A minibinder against a carrier domain-containing protein

The surface covered by the binder consisted of a target helix and the loops on either side of it, with both nonpolar and charged side chains. It belonged to a carrier domain-containing protein from the Terrabacteria group, and the sequence used may represent a single domain of that protein.

Target sequence: MQRKQEIQEIVKNYIGTRISLDDLDEEINIFEEGLVNSLFAIELMTFLEKAFAIKVGMDDLDMSYYRSIHAIADFVMRKEAEGVV

The starting design was a helical minibinder of 69 residues: SMTVKEQIERLRRLFRENAGIPKLDELREVFAKVVRLYEDKNGNLDEEESKFLSSMLQILYDKYEKIMQ

Predicted complex (target, then binder):
Amino acid sequence: MQRKQEIQEIVKNYIGTRISLDDLDEEINIFEEGLVNSLFAIELMTFLEKAFAIKVGMDDLDMSYYRSIHAIADFVMRKEAEGVV
Amino acid sequence: SMTVKEQIERLRRLFRENAGIPKLDELREVFAKVVRLYEDKNGNLDEEESKFLSSMLQILYDKYEKIMQ
């Protein structure tokens, strides 16, 4: 479980530099109106690939994976486990 | 209307013509990801995938125009 918290911190810092969300927490839906759009989703995917050495492809475009810091961390852990196997 | 491939070629041309503009660096990075998504499918995009990539490319083009104003 410490790995998930590490991922959440990294993702939170990235999102905070891109979106002015001073009170961002792990469960807030970042896709509320006006906060996130399709371009941000692509930018986020690019960041995740570099930060965590994972591959994000067209099959990973289910936006539910990216709706919150919590969801993003779950996605990253799943992709990291796929890379080990 | 423009196909995904045509939208990619338009932006590729625009980025090539303006290679020395640092303000475009983040946009180039996102564009490269969109191109990679397209290329991973070998052009075999279904309708939903095509609409998604096309909307991304349109957003990138709009931001390009805003930066270059």

All structures were computer models, and the effects on binding were predicted from them rather than measured. Each mutant was made from, and compared with, the best design up to that point, called the reference.

The first mutant, Glu29→Tyr + Ile59→Met, had weaker predicted binding than the starting design. The substitutions lay in the binder's second and third helices, respectively. Neither design could be placed reliably on the target, so contacts offered no explanation.

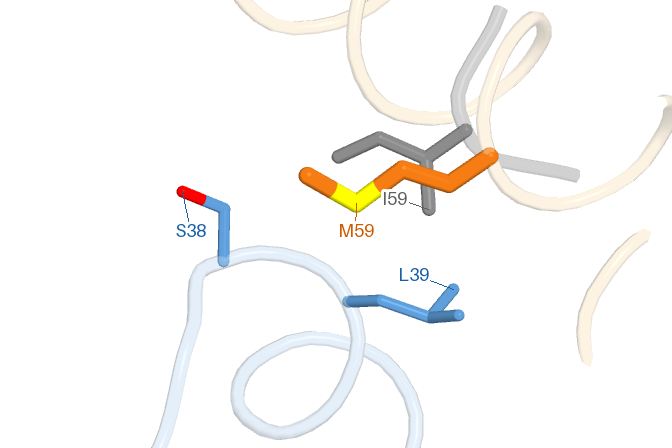
Binder Ile59→Met near target Ser38 and Leu39, with the old side chain in gray, the new one in orange and target residues in blue. Each close-up shows one of several predicted models, with close polar atoms joined by dashes; the description keeps to bonds found in a majority of the models.

With Lys41→Ser + Asp62→Glu, computed binding went down. The pair removed a positive charge from the second helix and lengthened an acidic side chain in the third. The binder's placement remained uncertain, and the effects of the two changes could not be separated.

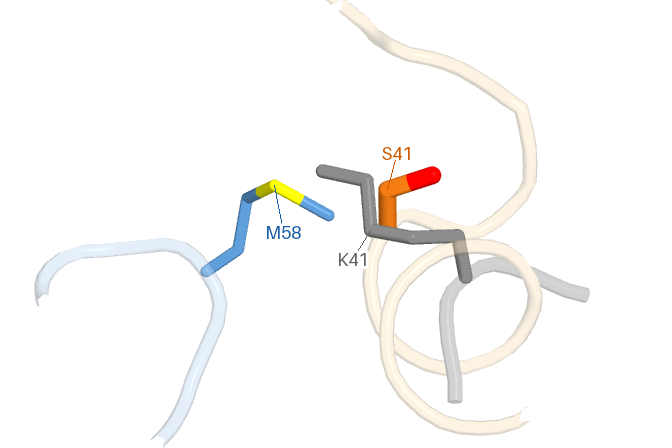
Binder Lys41→Ser, shown with target Met58.

Lys41→Phe, made alone, had a negative predicted effect. An aromatic ring in place of the flexible, charged lysine did not settle the binder into a defined orientation, and the starting design remained the reference.

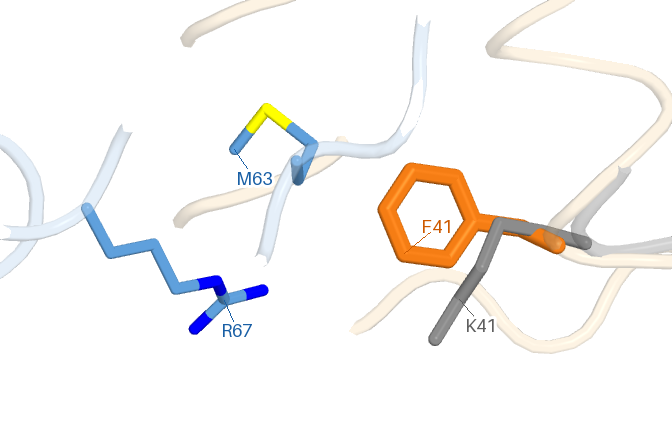
Binder Lys41→Phe near target Met63 and Arg67, with the old binder laid onto the new pose.

For Lys33→Phe, predicted affinity was far higher. The binder now took up a well-defined position, in which the new ring on its second helix lay against target Ile42, Met45, Glu49 and Val56. This mostly nonpolar patch probably suited a broad hydrophobic group much better than a lysine, whose charge is costly to withdraw from water. The mutant became the reference.

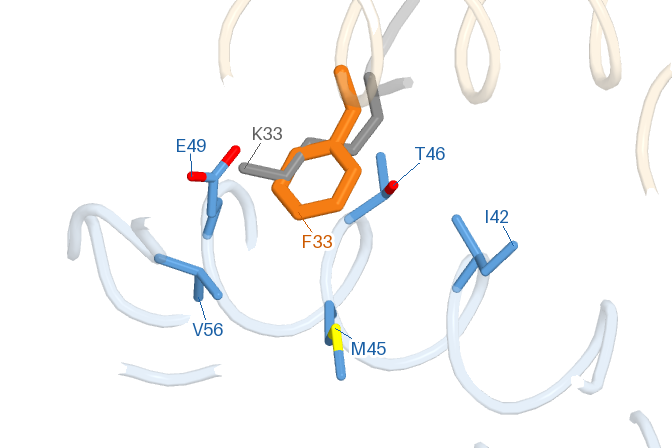
Binder Lys33→Phe among target Ile42, Met45, Thr46, Glu49 and Val56.

Val30→Leu, about a helical turn away, made predicted binding stronger. Valine had touched target Ile42 and Glu43, and the longer leucine kept both while reaching Thr46. Elsewhere, binder Leu60 met target Ile42, and binder Glu26 lost both a salt bridge to target Arg18 and a close approach to the like-charged Glu43. Fuller packing along the target helix was a plausible source of the gain, and Leu30 was carried forward with Phe33.

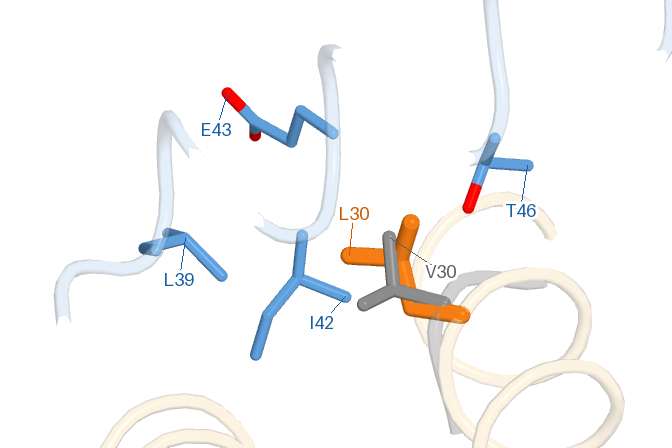
Binder Val30→Leu beside target Leu39, Ile42, Glu43 and Thr46.

The predicted effect of Phe33→Val was strongly negative. Valine gave up the ring's contacts with target Met45, Glu49 and Val56 and rested only on Thr46. New interactions elsewhere, including a salt bridge from binder Lys41 to target Asp59, did not compensate. Valine was apparently too small to span the patch despite being nonpolar, and Phe33 stayed.

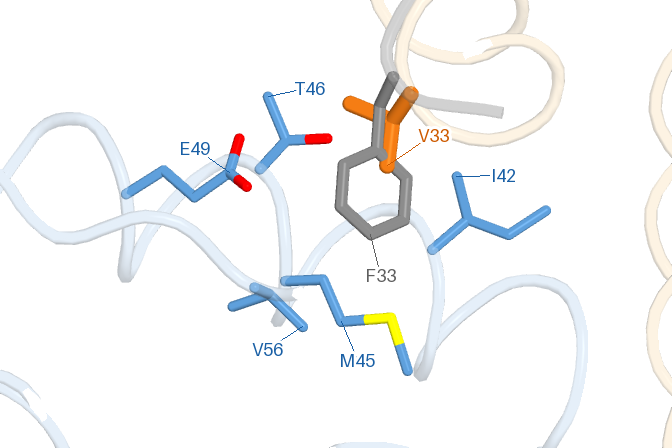
Binder Phe33→Val with target Ile42, Met45, Thr46, Glu49 and Val56.

In the mutant Glu26→Arg + Lys63→His, computed binding went up. Glu26, on the second helix, had no consistent partner in the reference, whereas arginine formed a hydrogen bond to target Thr46, although it also approached the positive target Lys50. On the third helix, histidine lay against target Leu39 as lysine had. Further packing appeared between binder Leu30 and target Leu39, binder Phe33 and target Thr46, and binder Phe52 and target Phe31. The hydrogen bond may have helped, but neither substitution was tested alone. Both entered the reference.

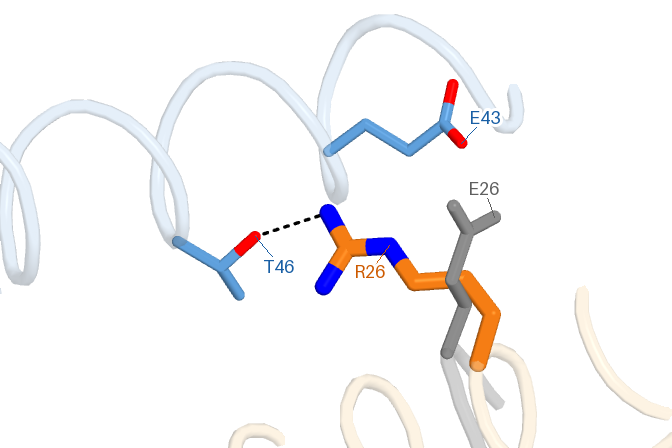
Binder Glu26→Arg near target Glu43 and Thr46.

Leu53→Val left predicted affinity about the same. Either side chain at this third-helix position reached target Met58, which suggested some tolerance for a smaller nonpolar residue. Binder Ser55 lost its packing with target Leu35, as did binder Ile59 with target Asn37, at no evident cost. The reference kept Leu53.

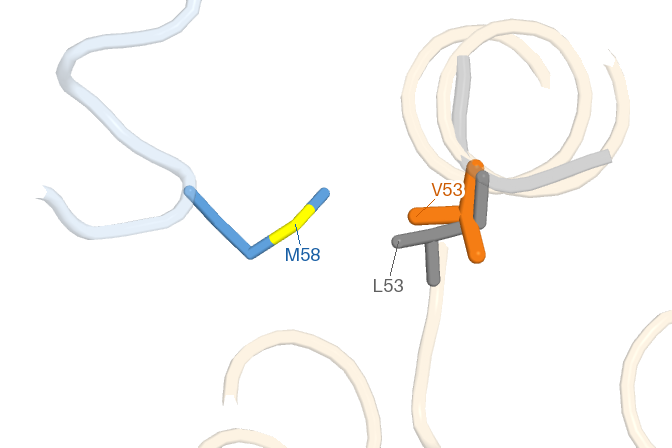
Binder Leu53→Val next to target Met58.

After Lys41→Ala, predicted binding was far weaker. The lysine had rested against target Met58, and without it the binder no longer had a reliable placement. Its long, flexible chain may have supplied packing while leaving a charged tip in water, a combination that alanine lacked, as did the serine and phenylalanine tried earlier. Lys41 was retained.

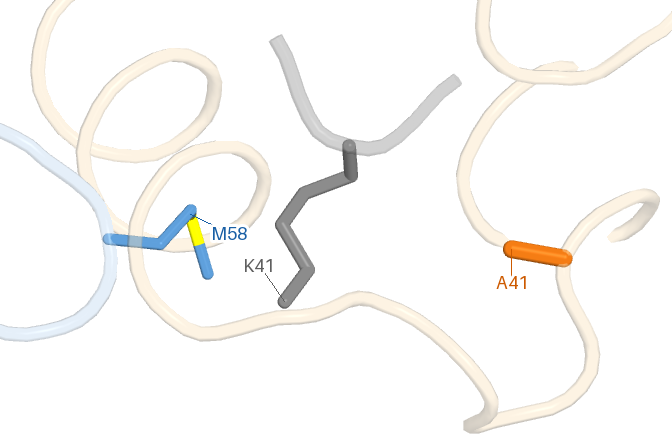
Binder Lys41→Ala near target Met58, with the mutant laid onto the reference pose.

Val34→Phe sent computed binding sharply down. Valine, on the second helix, had only grazed target Ile42, and the ring made fuller contact with it. On the third helix, however, binder Phe52 came away from target Phe31 and Gly34, and binder Leu53 from target Met58. The added bulk may have wedged that helix off the target's loops, and the substitution was not kept.

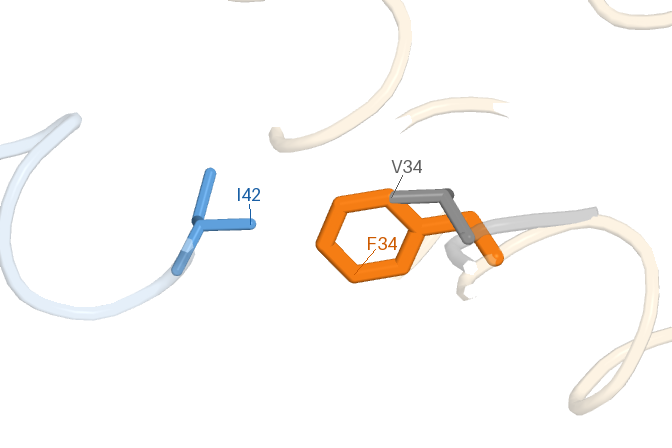
Binder Val34→Phe beside target Ile42.

For Leu30→Phe + Phe52→Tyr, predicted affinity was lower. Phe30 preserved the contacts with target Leu39, Ile42 and Glu43 but lost Thr46. Binder Phe52 had sat among target Phe31, Gly34, Leu35 and Leu61, whereas tyrosine merely brushed Leu61. Binder Ser55 and Ile59 also lost packing with target Leu35 and Val36, respectively. Either a hydroxyl in nonpolar surroundings or the bulk at position 30 could have been responsible, and neither change was carried forward.

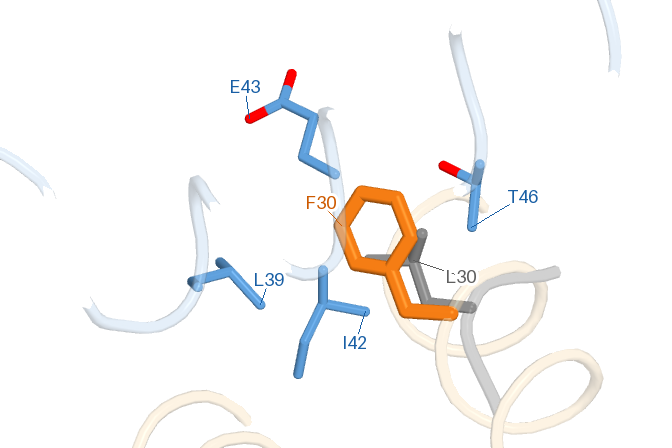
Binder Leu30→Phe with target Leu39, Ile42, Glu43 and Thr46.

Phe33→Ile had a large negative predicted effect. Isoleucine still reached target Met45 and Glu49, but not Ile42, Thr46 or Val56. Binder Leu37 picked up target Leu61, while binder Phe52 and Ser55 lost packing along the loop bearing target Phe31, Gly34 and Leu35. Taken with the valine mutant, this suggested that a smaller, branched side chain could not stand in for the flat ring, which remained in the reference.

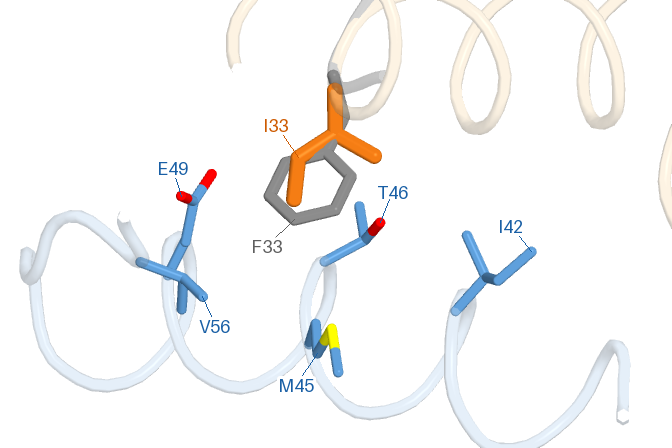
Binder Phe33→Ile among target Ile42, Met45, Thr46, Glu49 and Val56.

With Arg26→Glu + Glu65→Lys, predicted binding became much weaker. The arginine that had bonded to target Thr46 was gone, while Glu65, on the third helix, had made no lasting contact with the target. The mutant's position was too uncertain for new contacts to be assigned. Repulsion between binder Glu26 and target Glu43 was conceivable, but earlier references had adopted a defined position with Glu26, so it was unlikely to be the whole explanation. The reference was unchanged.

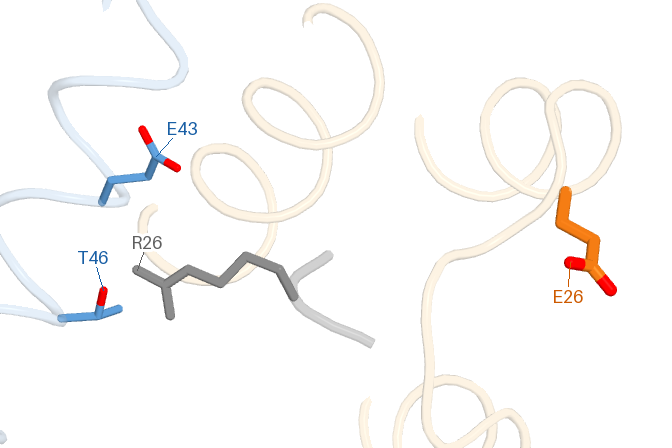
Binder Arg26→Glu near target Glu43 and Thr46, with the mutant laid onto the reference pose.

The pair Leu30→Arg + Met56→Gly gave far lower predicted affinity. Arginine formed a salt bridge with target Glu43, but lost Thr46 and came close to the positive target Arg18. Binder Met56 had covered target Val36 and Ile42, whereas glycine scarcely reached Ile42. Binder Phe52 also exchanged target Phe31 and Gly34 for Ile42. Glycine may have left a gap and loosened the third helix, and arginine may have suited its partly nonpolar site poorly. Their shares could not be separated, and both were dropped.

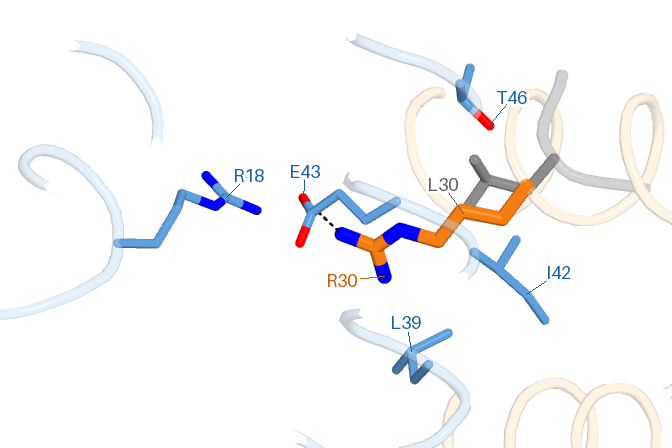
Binder Leu30→Arg with target Arg18, Leu39, Ile42, Glu43 and Thr46.

When Phe33→Lys restored the starting residue, computed binding went down steeply. Lysine made a salt bridge with target Glu49 and a hydrogen bond to the backbone of target Val56, but the ring's packing against Ile42, Met45, Thr46 and Val56 disappeared. Binder Leu30 also parted from target Thr46. The polar bonds apparently could not repay the loss of buried nonpolar surface, and the reference kept its phenylalanine.

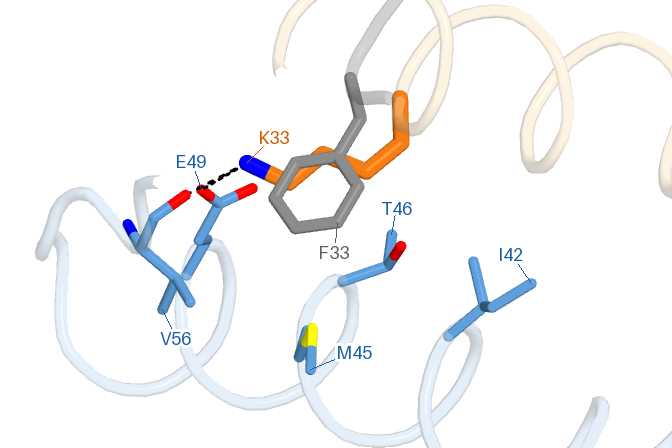
Binder Phe33→Lys among target Ile42, Met45, Thr46, Glu49 and Val56.

Leu37→Phe + Lys41→Phe made predicted binding far weaker. In the reference, binder Leu37 had lain against target Gly57 and Met58, with binder Lys41 also on Met58. The mutant could not be positioned with confidence. Two rings on successive turns of the second helix may have crowded this target loop, although there were no dependable contacts to confirm it.

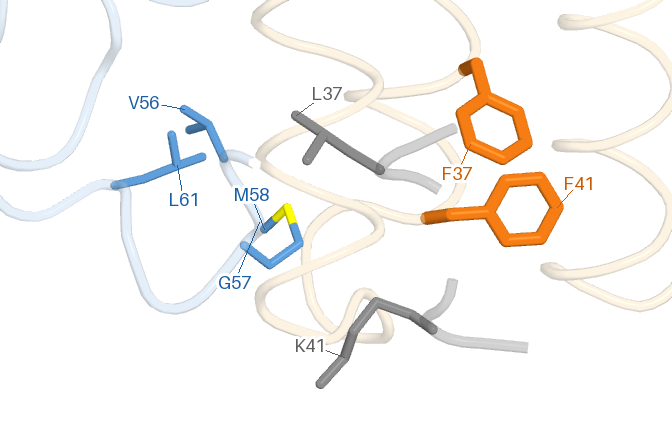
Binder Leu37→Phe + Lys41→Phe near target Val56, Gly57, Met58 and Leu61, with the mutant laid onto the reference pose.

The best design overall carried Glu26→Arg + Val30→Leu + Lys33→Phe + Lys63→His. Its interface was modelled with confidence, and its predicted binding was far stronger than that of the starting design.

Final sequence: SMTVKEQIERLRRLFRENAGIPKLDRLRELFAFVVRLYEDKNGNLDEEESKFLSSMLQILYDHYEKIMQ

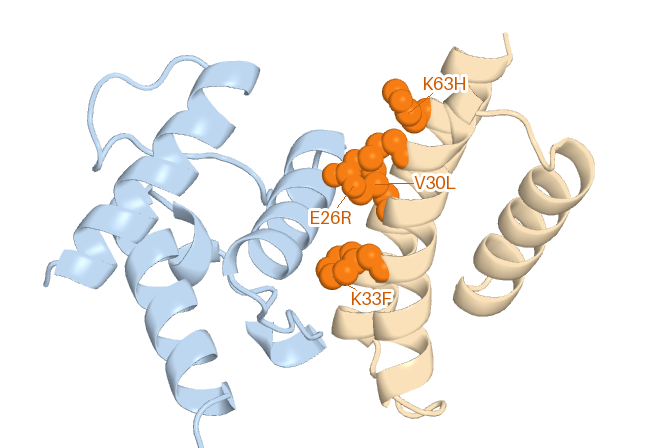
The whole final complex, with the target in pale blue, the binder in pale orange and the side chains that differ from the start as orange spheres.

The predictions favored, above all, well-fitted nonpolar side chains against the target helix. Binder position 33 did best with phenylalanine, whose ring spanned target Ile42, Met45, Thr46, Glu49 and Val56. At position 30, leucine was preferred to valine and lay across target Leu39, Ile42, Glu43 and Thr46. Binder Arg26 and His63 were favored as a pair, and the long, flexible Lys41, alongside Leu37, suited the loop around target Met58.

On the binder's third helix, the favored design set the Phe52 ring among target Phe31, Gly34, Leu35 and Leu61, and the nonpolar Met56, Ile59 and Leu60 around target Ile42, while position 53 accepted leucine or valine. On the second helix, Arg36 and Asp40 formed salt bridges with target Glu49 and Lys55, respectively, though their value was never tested.

The predictions disfavored valine, isoleucine or lysine at binder position 33, a bulky ring at 34, and alanine or phenylalanine at 41. Phenylalanine or arginine at 30, phenylalanine at 37, tyrosine at 52 and glycine at 56 were suspect only as members of pairs. On this surface, a new salt bridge or a fuller local contact did not raise predicted affinity when it came at the expense of nonpolar packing across the two binder helices.